# Changing a nanobody against a CAP domain-containing protein

The target is a CAP domain-containing protein from Bdellovibrionota.

Target sequence, possibly one domain of the protein: MKTTTLLLTTLLLVTACNKNPGEDSSSSDQTVVDETTAGSSSGSTGTTTGGTTGGSTTGTTTGGTTTPTQTWTEEFMDLINDHRQSLGLRALIHDPGMEKIAQTHSQNMANGTVAFGHTGFSSRCSQARAVLGGGNLCAENVAYGQKTPQAAFNAWMNSSGHRANIEQSRVTHTGFGYAKSASGTYYWTQIFLEL

Starting nanobody, numbered sequentially rather than by an antibody scheme: QVQLQESGGGLVEAGGSLRLSCLGSGLISSLRFTGWFRQAPGKEREFVASITRRYGIINYADSVKGRFTISRDNAKNTVYLQMSSLKPEDTAVYYCAGSDRKRERVWGQGTQVTVSS

This is the structural model for those sequences.
Amino acid sequence: MKTTTLLLTTLLLVTACNKNPGEDSSSSDQTVVDETTAGSSSGSTGTTTGGTTGGSTTGTTTGGTTTPTQTWTEEFMDLINDHRQSLGLRALIHDPGMEKIAQTHSQNMANGTVAFGHTGFSSRCSQARAVLGGGNLCAENVAYGQKTPQAAFNAWMNSSGHRANIEQSRVTHTGFGYAKSASGTYYWTQIFLEL
Amino acid sequence: QVQLQESGGGLVEAGGSLRLSCLGSGLISSLRFTGWFRQAPGKEREFVASITRRYGIINYADSVKGRFTISRDNAKNTVYLQMSSLKPEDTAVYYCAGSDRKRERVWGQGTQVTVSS
């Protein structure tokens, strides 16, 4: 008798824009959809709400005194850039405009305004290019269910398509965002741009 | 500022083994990662192996997977590269490297590895 434990991994969408700026105006944001879903596994411990209060700051529960620590965005960017630099890749620049785009998508998924996934990816890439004044390759990773930035990063690194986006040597800028649904489920988005 | 110093390079026959060591003058555990890069004559420096401070995530270049093993001994303030099944193509200067908290790179002076056929 087989008991199959299904690990839901997050939706991955890999999309490359293969046209340079100034080329044919009918350029397409070509999409290679790579989806990863992560469901809530038993043993979740991150049920403490990180309400979006102008950039979540998660206090470390050590020694009964809350010591200011990194925000979740700062923690995630350290995970990304420690990994990238350890491979000899450039560190990504976190852009506040791209963060807003990623956060908005996470919020829309968390609210049920859009389904989990990459719907609207071409529009988010256009918005990222508008914020940065240009750009070529654009990619996106999404996740839901993970309760920390570390868990989201680990889930993406355990998926070859999501890891390929994180390790993409061409990208220069990124934005990371997240949102919590009414039921307590986190939705995570990272957008990458080659500027 | 941590300074890194490699040792253990030398001449070895194809199929042989060699262990490189990277000793820090300050705590290696203060670096964001520690790893090995190599540069063959006339080629660009390339990634070989790394281990990150956070969670100890290990990565290898495809060309060395299954033959090389990176390890870290914090008590000895040392990172190792165990190399086995060496090939002439592994001939290079091997550099220990890391990144400090400001993301500035830290490099050792390099150690020569020469693999003869």

All structures and binding changes here are a computational model's predictions, not measurements.

## 1. Does R103N leave binding intact?

Result: No, it severely impairs predicted binding.

The binder's R103, in CDR3, forms salt bridges with the target's D78 and D82, packs against N81 and Q85, and hydrogen bonds to Q85. With asparagine, the model cannot place the nanobody reliably. A short, neutral side chain probably lacks the reach and charge this acidic patch calls for.

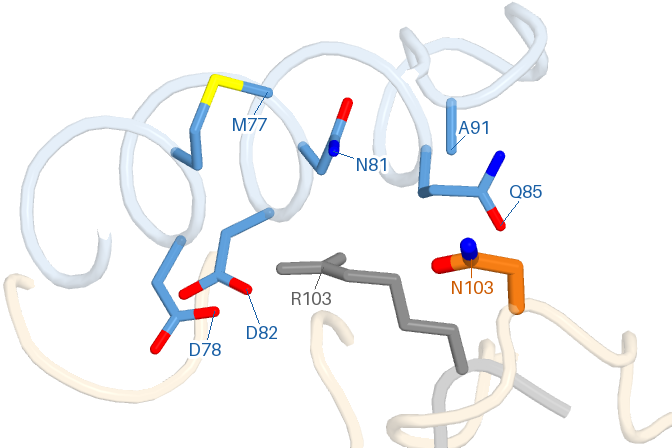
R103N near the target's D78, N81, D82 and Q85, with the old side chain gray, the new one orange and target residues blue. These views use one predicted model apiece and draw its polar contacts as dashes; some don't hold up in repeat predictions, and the text doesn't count them.

## 2. Does S50N preserve the binder's affinity?

Result: No, predicted affinity drops sharply.

S50, in the binder's CDR2, nestles against the target's S86 and hydrogen bonds to its side chain and backbone. The mutant has no dependable binding pose. Asparagine can also hydrogen bond, but it may be too large for such a close fit.

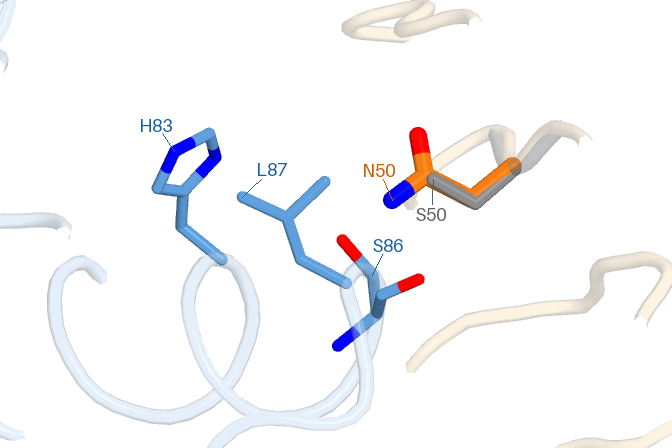
S50N laid onto the earlier design's pose, beside the target's H83, S86 and L87.

## 3. Is R32V an upgrade?

Result: No, it is predicted to be a major downgrade.

From CDR1, the binder's R32 pairs with the same target aspartates as R103, D78 and D82, and rests against D82. Valine cannot form a salt bridge, which may be why no convincing complex emerges.

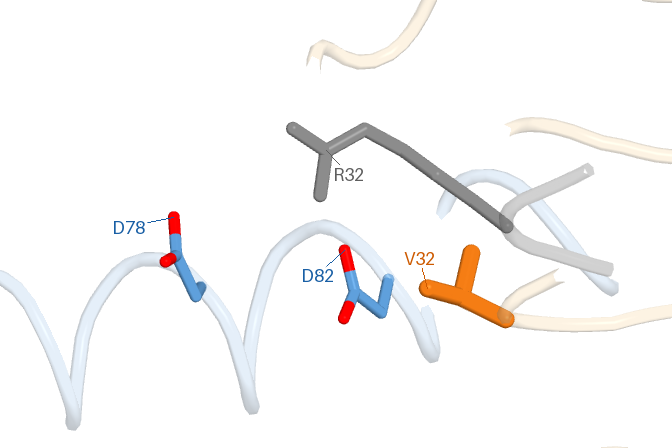
R32V with the target's D78 and D82.

## 4. Does R32N/F33T leave binding intact?

Result: No, modelled binding is far weaker.

The pair removes R32's charge along with the neighboring F33 ring, which lies against the target's Q85 and S86. The model settles on no clear pose. Losing the arginine could be enough, given R32V, so this says little about threonine at 33.

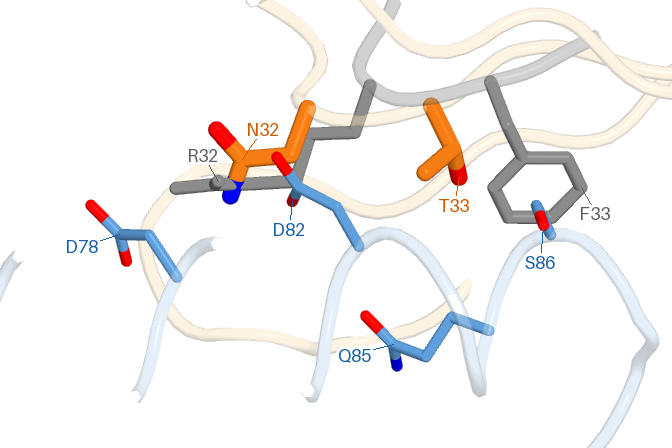
R32N/F33T with the target's D78, D82, Q85 and S86.

## 5. Does affinity hold up with Y55D?

Result: No, predicted affinity drops.

The binder's Y55, in CDR2, packs against the target's L79 and Q150 and hydrogen bonds to Q150. Aspartate keeps a hydrogen bond to Q150 but loses the packing. It also brings negative charge toward an already acidic surface, a plausible source of the penalty.

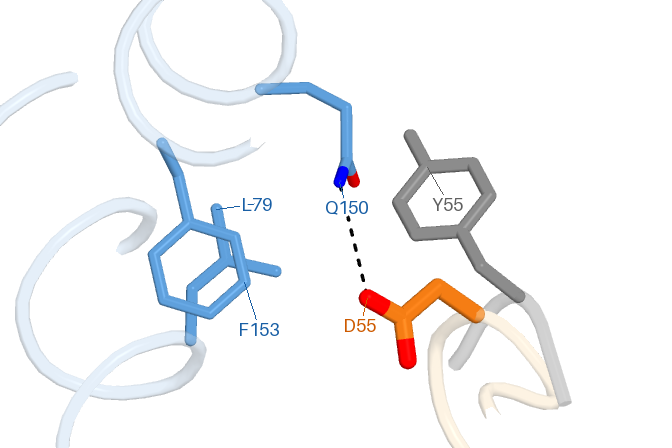
Y55D beside the target's L79, Q150 and F153.

## 6. Is F33W/Y55F an upgrade?

Result: No, the model calls it more of a sidegrade.

The binder's W33 keeps the contacts with the target's Q85 and S86 and extends to D82. F55 still packs against L79 and Q150 but has no hydroxyl to hydrogen bond with. Either both aromatic swaps matter little or they offset each other. The starting design remains the baseline.

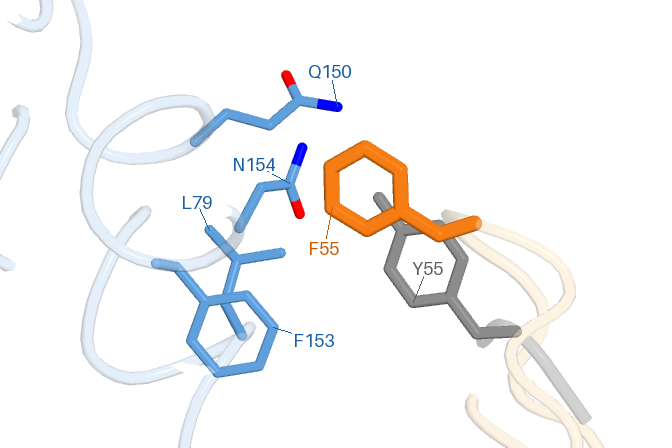
Y55F with the target's L79, Q150, F153 and N154.

## 7. Does R103E leave binding intact?

Result: No, predicted binding suffers badly.

Glutamate puts a negative charge where the binder's arginine paired with the target's D78 and D82, and no reliable pose remains. Repulsion is likely, although neutral asparagine fares badly too, so simply losing the arginine may suffice.

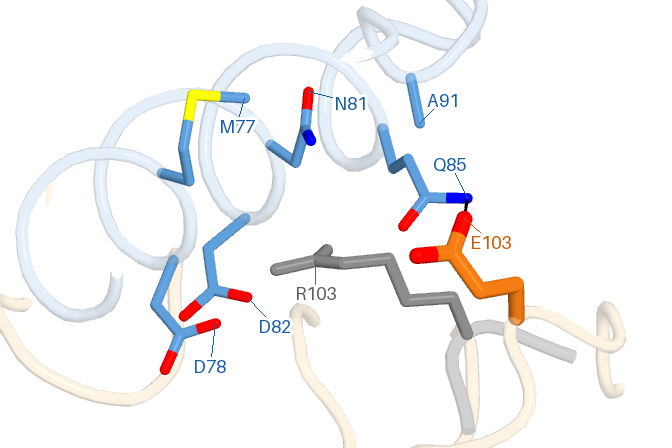
R103E near the target's D78, N81, D82 and Q85.

## 8. Does R32L/F33S preserve affinity?

Result: No, computed affinity falls steeply.

Leucine cannot replace the binder's salt bridges to the target's D78 and D82, and serine offers little of the surface F33 laid against Q85 and S86. The model cannot dock this mutant with confidence. The changes cannot be separated, but the outcome fits a need for arginine at 32.

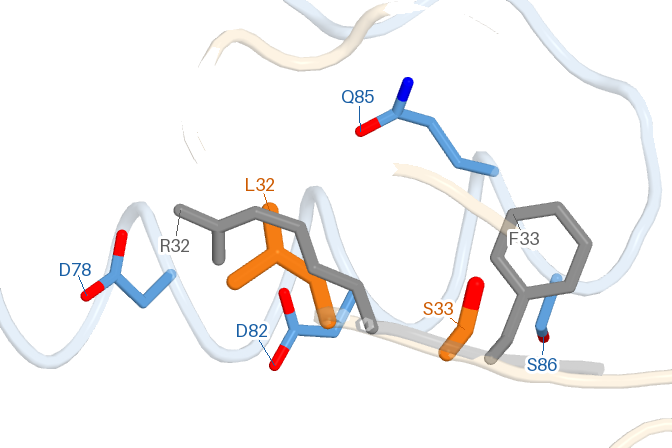
R32L/F33S with the target's D78, D82, Q85 and S86.

## 9. Is T52V an upgrade?

Result: Yes, a predicted upgrade, and it becomes the baseline.

Position 52, in the binder's CDR2, only grazes the target's D82 and S86 with either residue, so its own contacts do not explain the gain. Nearby, the binder's R54 picks up a salt bridge with the target's D78. Swapping threonine's hydroxyl for a methyl may help the loop settle into a better position.

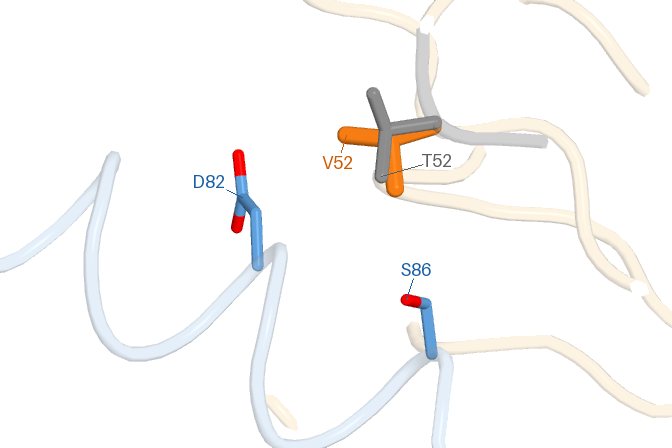
T52V beside the target's D82 and S86.

## 10. Does R32S leave binding intact?

Result: No, it greatly weakens predicted binding.

Serine loses the salt bridges to the target's D78 and D82 and only brushes D82. In CDR3, the binder's R103 and R105 also lose hydrogen bonds to the target backbone at N81 and L89, respectively. R32 thus seems to help seat the whole nanobody.

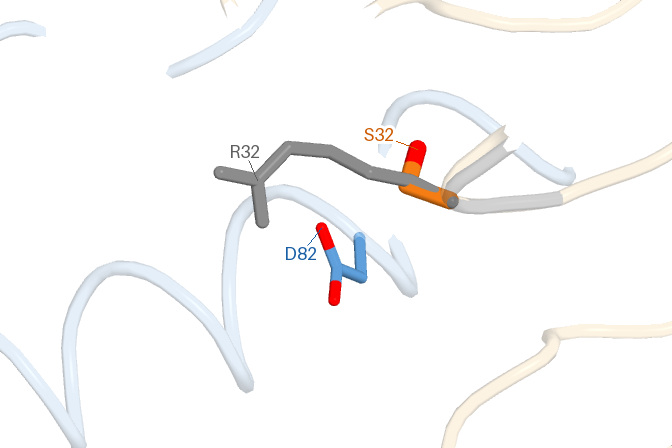
R32S near the target's D82, with the old binder laid onto the new pose.

## 11. Does affinity hold up with R54H/R103H?

Result: No, affinity is expected to drop.

The binder's R54 pairs with the target's D78 and packs against L79, whereas H54 just skims D82. H103 keeps the packing on N81 and Q85 and a hydrogen bond from its own backbone to Q85, but loses the salt bridges and other hydrogen bonds. The pose also shifts. Histidine is shorter and mostly uncharged at neutral pH, so weaker charge pairing is a likely cause, though neither change is isolated.

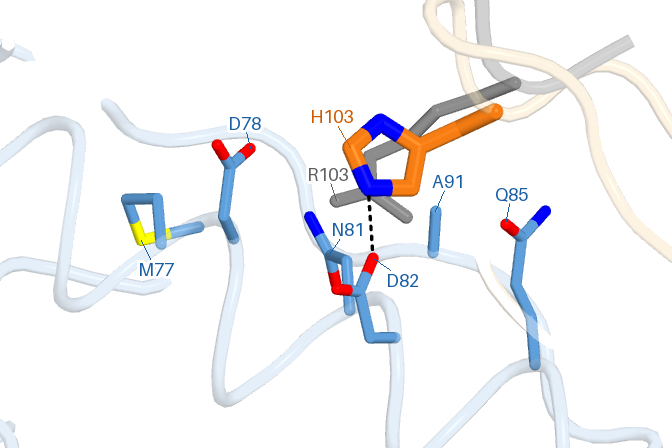
R103H near the target's D78, N81, D82 and Q85.

## 12. Is R53S/S99R an upgrade?

Result: No, the model sees a steep downgrade.

The binder's R53, in CDR2, has no lasting contact with the target, while S99, in CDR3, hydrogen bonds to the target's Q85. The mutant yields no trustworthy pose. Arginine may be too bulky at 99, or R53 may matter indirectly. Moving a positive charge closer to the target is evidently not enough.

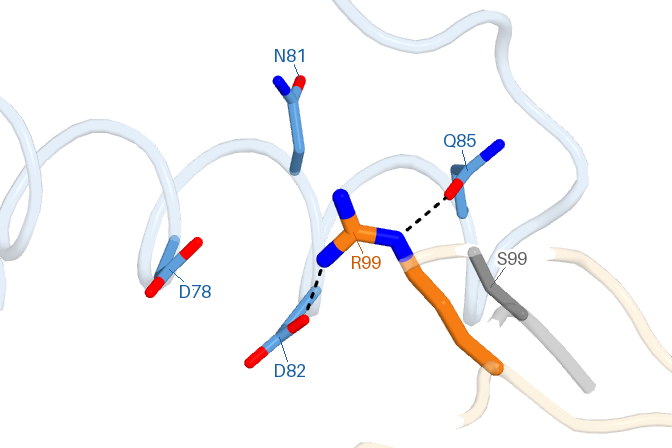
S99R with the target's D78, N81, D82 and Q85.

## 13. Does R105Y leave binding intact?

Result: Yes, and it improves predicted binding.

The binder's R105, in CDR3, hydrogen bonds to the backbone of the target's L89. Tyrosine keeps that link, adds a hydrogen bond to the Q85 backbone and packs against Q85. This arginine had no salt bridge to lose, and a ring tipped with a hydroxyl appears to fit better. Y105 joins V52 in the baseline.

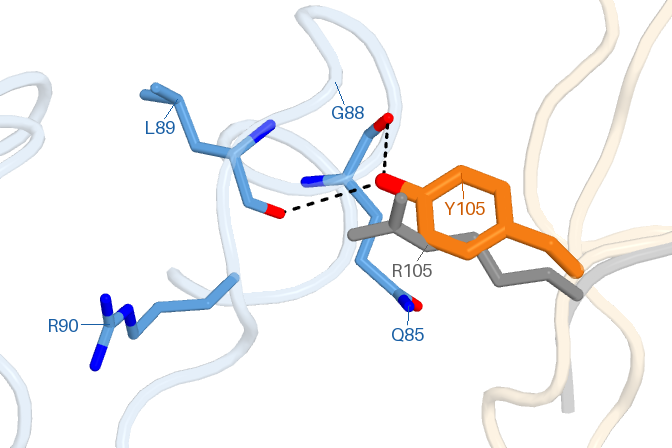
R105Y beside the target's Q85, G88, L89 and R90.

## 14. Does F33L/Y55F preserve affinity?

Result: No, modelled affinity drops.

L33 keeps contact with the target's Q85 but loses S86. F55 gives up the baseline's packing on L79 and only grazes Q150. The binder's R32 loses its hold on D82, and framework residue F37 leaves L87. New contacts, from the binder's F47 to G88 and N59 to S86, apparently do not compensate. Since Y55F was tolerated alongside W33, leucine is the likelier cause, though it is not tested alone.

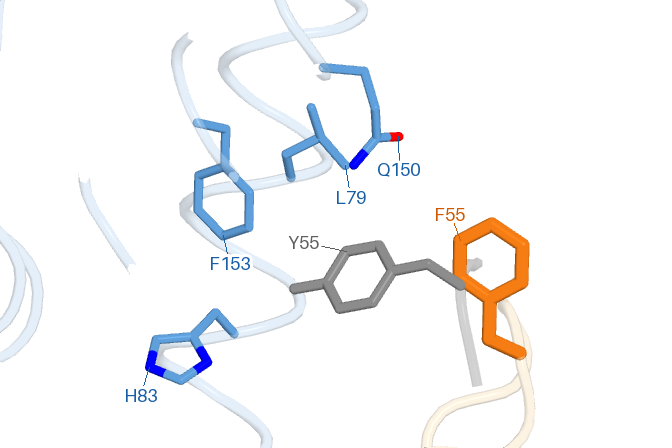
Y55F with the target's L79, H83, Q150 and F153.

## 15. Is S50M an upgrade?

Result: No, a large downgrade is predicted.

Methionine still touches the target's S86 but loses serine's hydrogen bonds. The binder's F47 also loses S86, and the hydrogen bonds from its S99 to Q85 and Y105 to L89 disappear. Together with S50N, this suggests that a larger side chain here, polar or not, pries the surfaces apart.

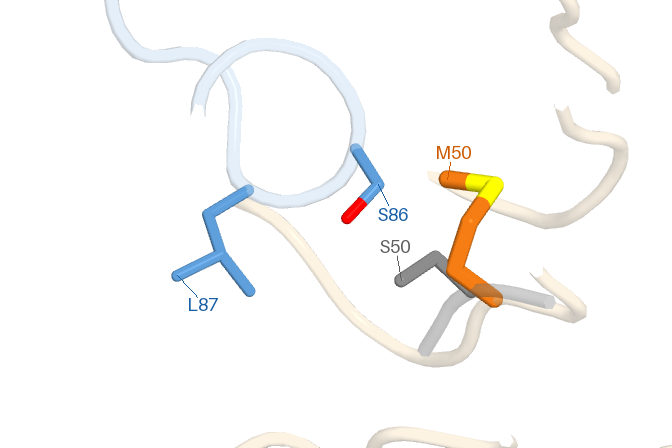
S50M beside the target's S86 and L87.

## 16. Does Y55N/Y105R leave binding intact?

Result: Yes, predicted binding is essentially untouched.

Restoring the binder's R105 gives up tyrosine's contacts with the target's Q85. N55 trades packing on L79 for glancing contact with L79, Q150 and F153, while the binder's R54 gains packing on D78. Because R105 alone is less favorable than Y105, the tie hints that N55 makes up the difference. It also suggests that Y55D suffered more from its charge than from losing the ring. The baseline stays.

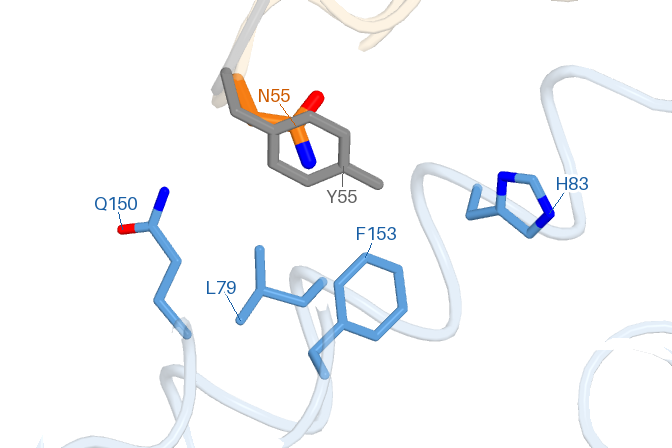
Y55N with the target's L79, H83, Q150 and F153.

## 17. Does affinity hold up with F33L/R54H?

Result: No, predicted affinity plunges.

In the baseline, the binder's F33 lies against the target's Q85 and S86, and R54 against L79. With both replaced, the model finds no credible pose. Each change has appeared in another weakened mutant, so both may contribute, but their shares are unknown.

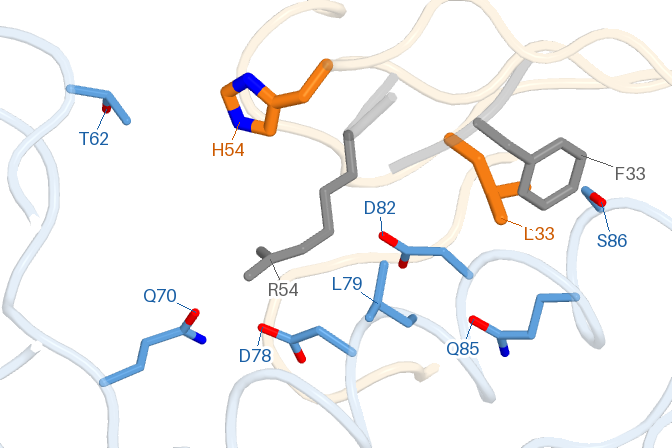
F33L/R54H with the target's D78, L79, D82, Q85 and S86.

## 18. Is Y55N/I57F an upgrade?

Result: Yes, a predicted upgrade, and both changes are kept.

The binder's I57, in CDR2, makes no consistent contact, but F57 packs against the target's F153 and M157, natural partners for an aromatic ring. N55 again trades packing on L79 for light contact, and the binder's R54 again gains packing on D78. The new hydrophobic contact is an appealing explanation, but N55 may share the credit.

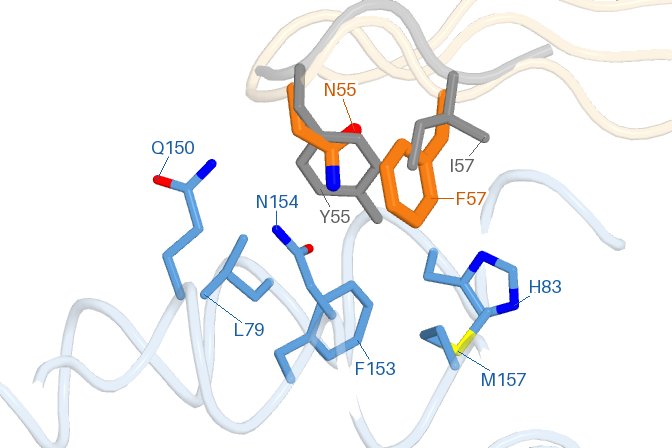
Y55N/I57F with the target's L79, Q150, F153 and M157.

## The best design

The best design carries T52V/Y55N/I57F/R105Y. It is predicted to bind far better than the starting nanobody, with a confidently modelled interface.

Final sequence: QVQLQESGGGLVEAGGSLRLSCLGSGLISSLRFTGWFRQAPGKEREFVASIVRRNGFINYADSVKGRFTISRDNAKNTVYLQMSSLKPEDTAVYYCAGSDRKREYVWGQGTQVTVSS

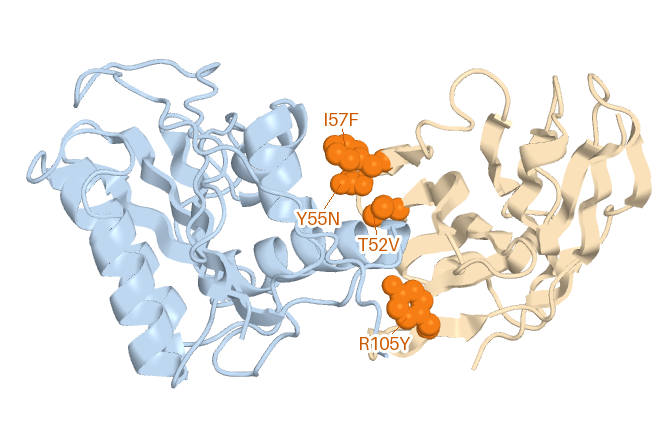
The final complex, with the target pale blue, the binder pale orange and side chains that differ from the start as orange spheres.

## What this target wants

The predictions favor long, positive side chains facing the target's D78 and D82. In the final model, the binder's R32, R54 and R103 all form salt bridges there. The evidence is strongest for R32 and R103, since R54 changes only in pairs.

Around the target's Q85, S86 and L87, they favor a close fit: small, hydrogen-bonding serine at binder position 50 and probably 99, and an aromatic at 33. The binder's F37, F47 and N59 cover L87, with N59 also hydrogen bonding to the target's R163.

The predicted gains come from the margins: valine at binder position 52, tyrosine at 105 against the target's Q85 and L89, and neutral asparagine at 55 combined with phenylalanine at 57, which reaches the target's F153 and M157.

The model argues against replacing the binder's R32 or R103, enlarging S50 or putting aspartate at 55. Less certainly, it disfavors shrinking F33, histidine at 54 and a bulky residue at 99.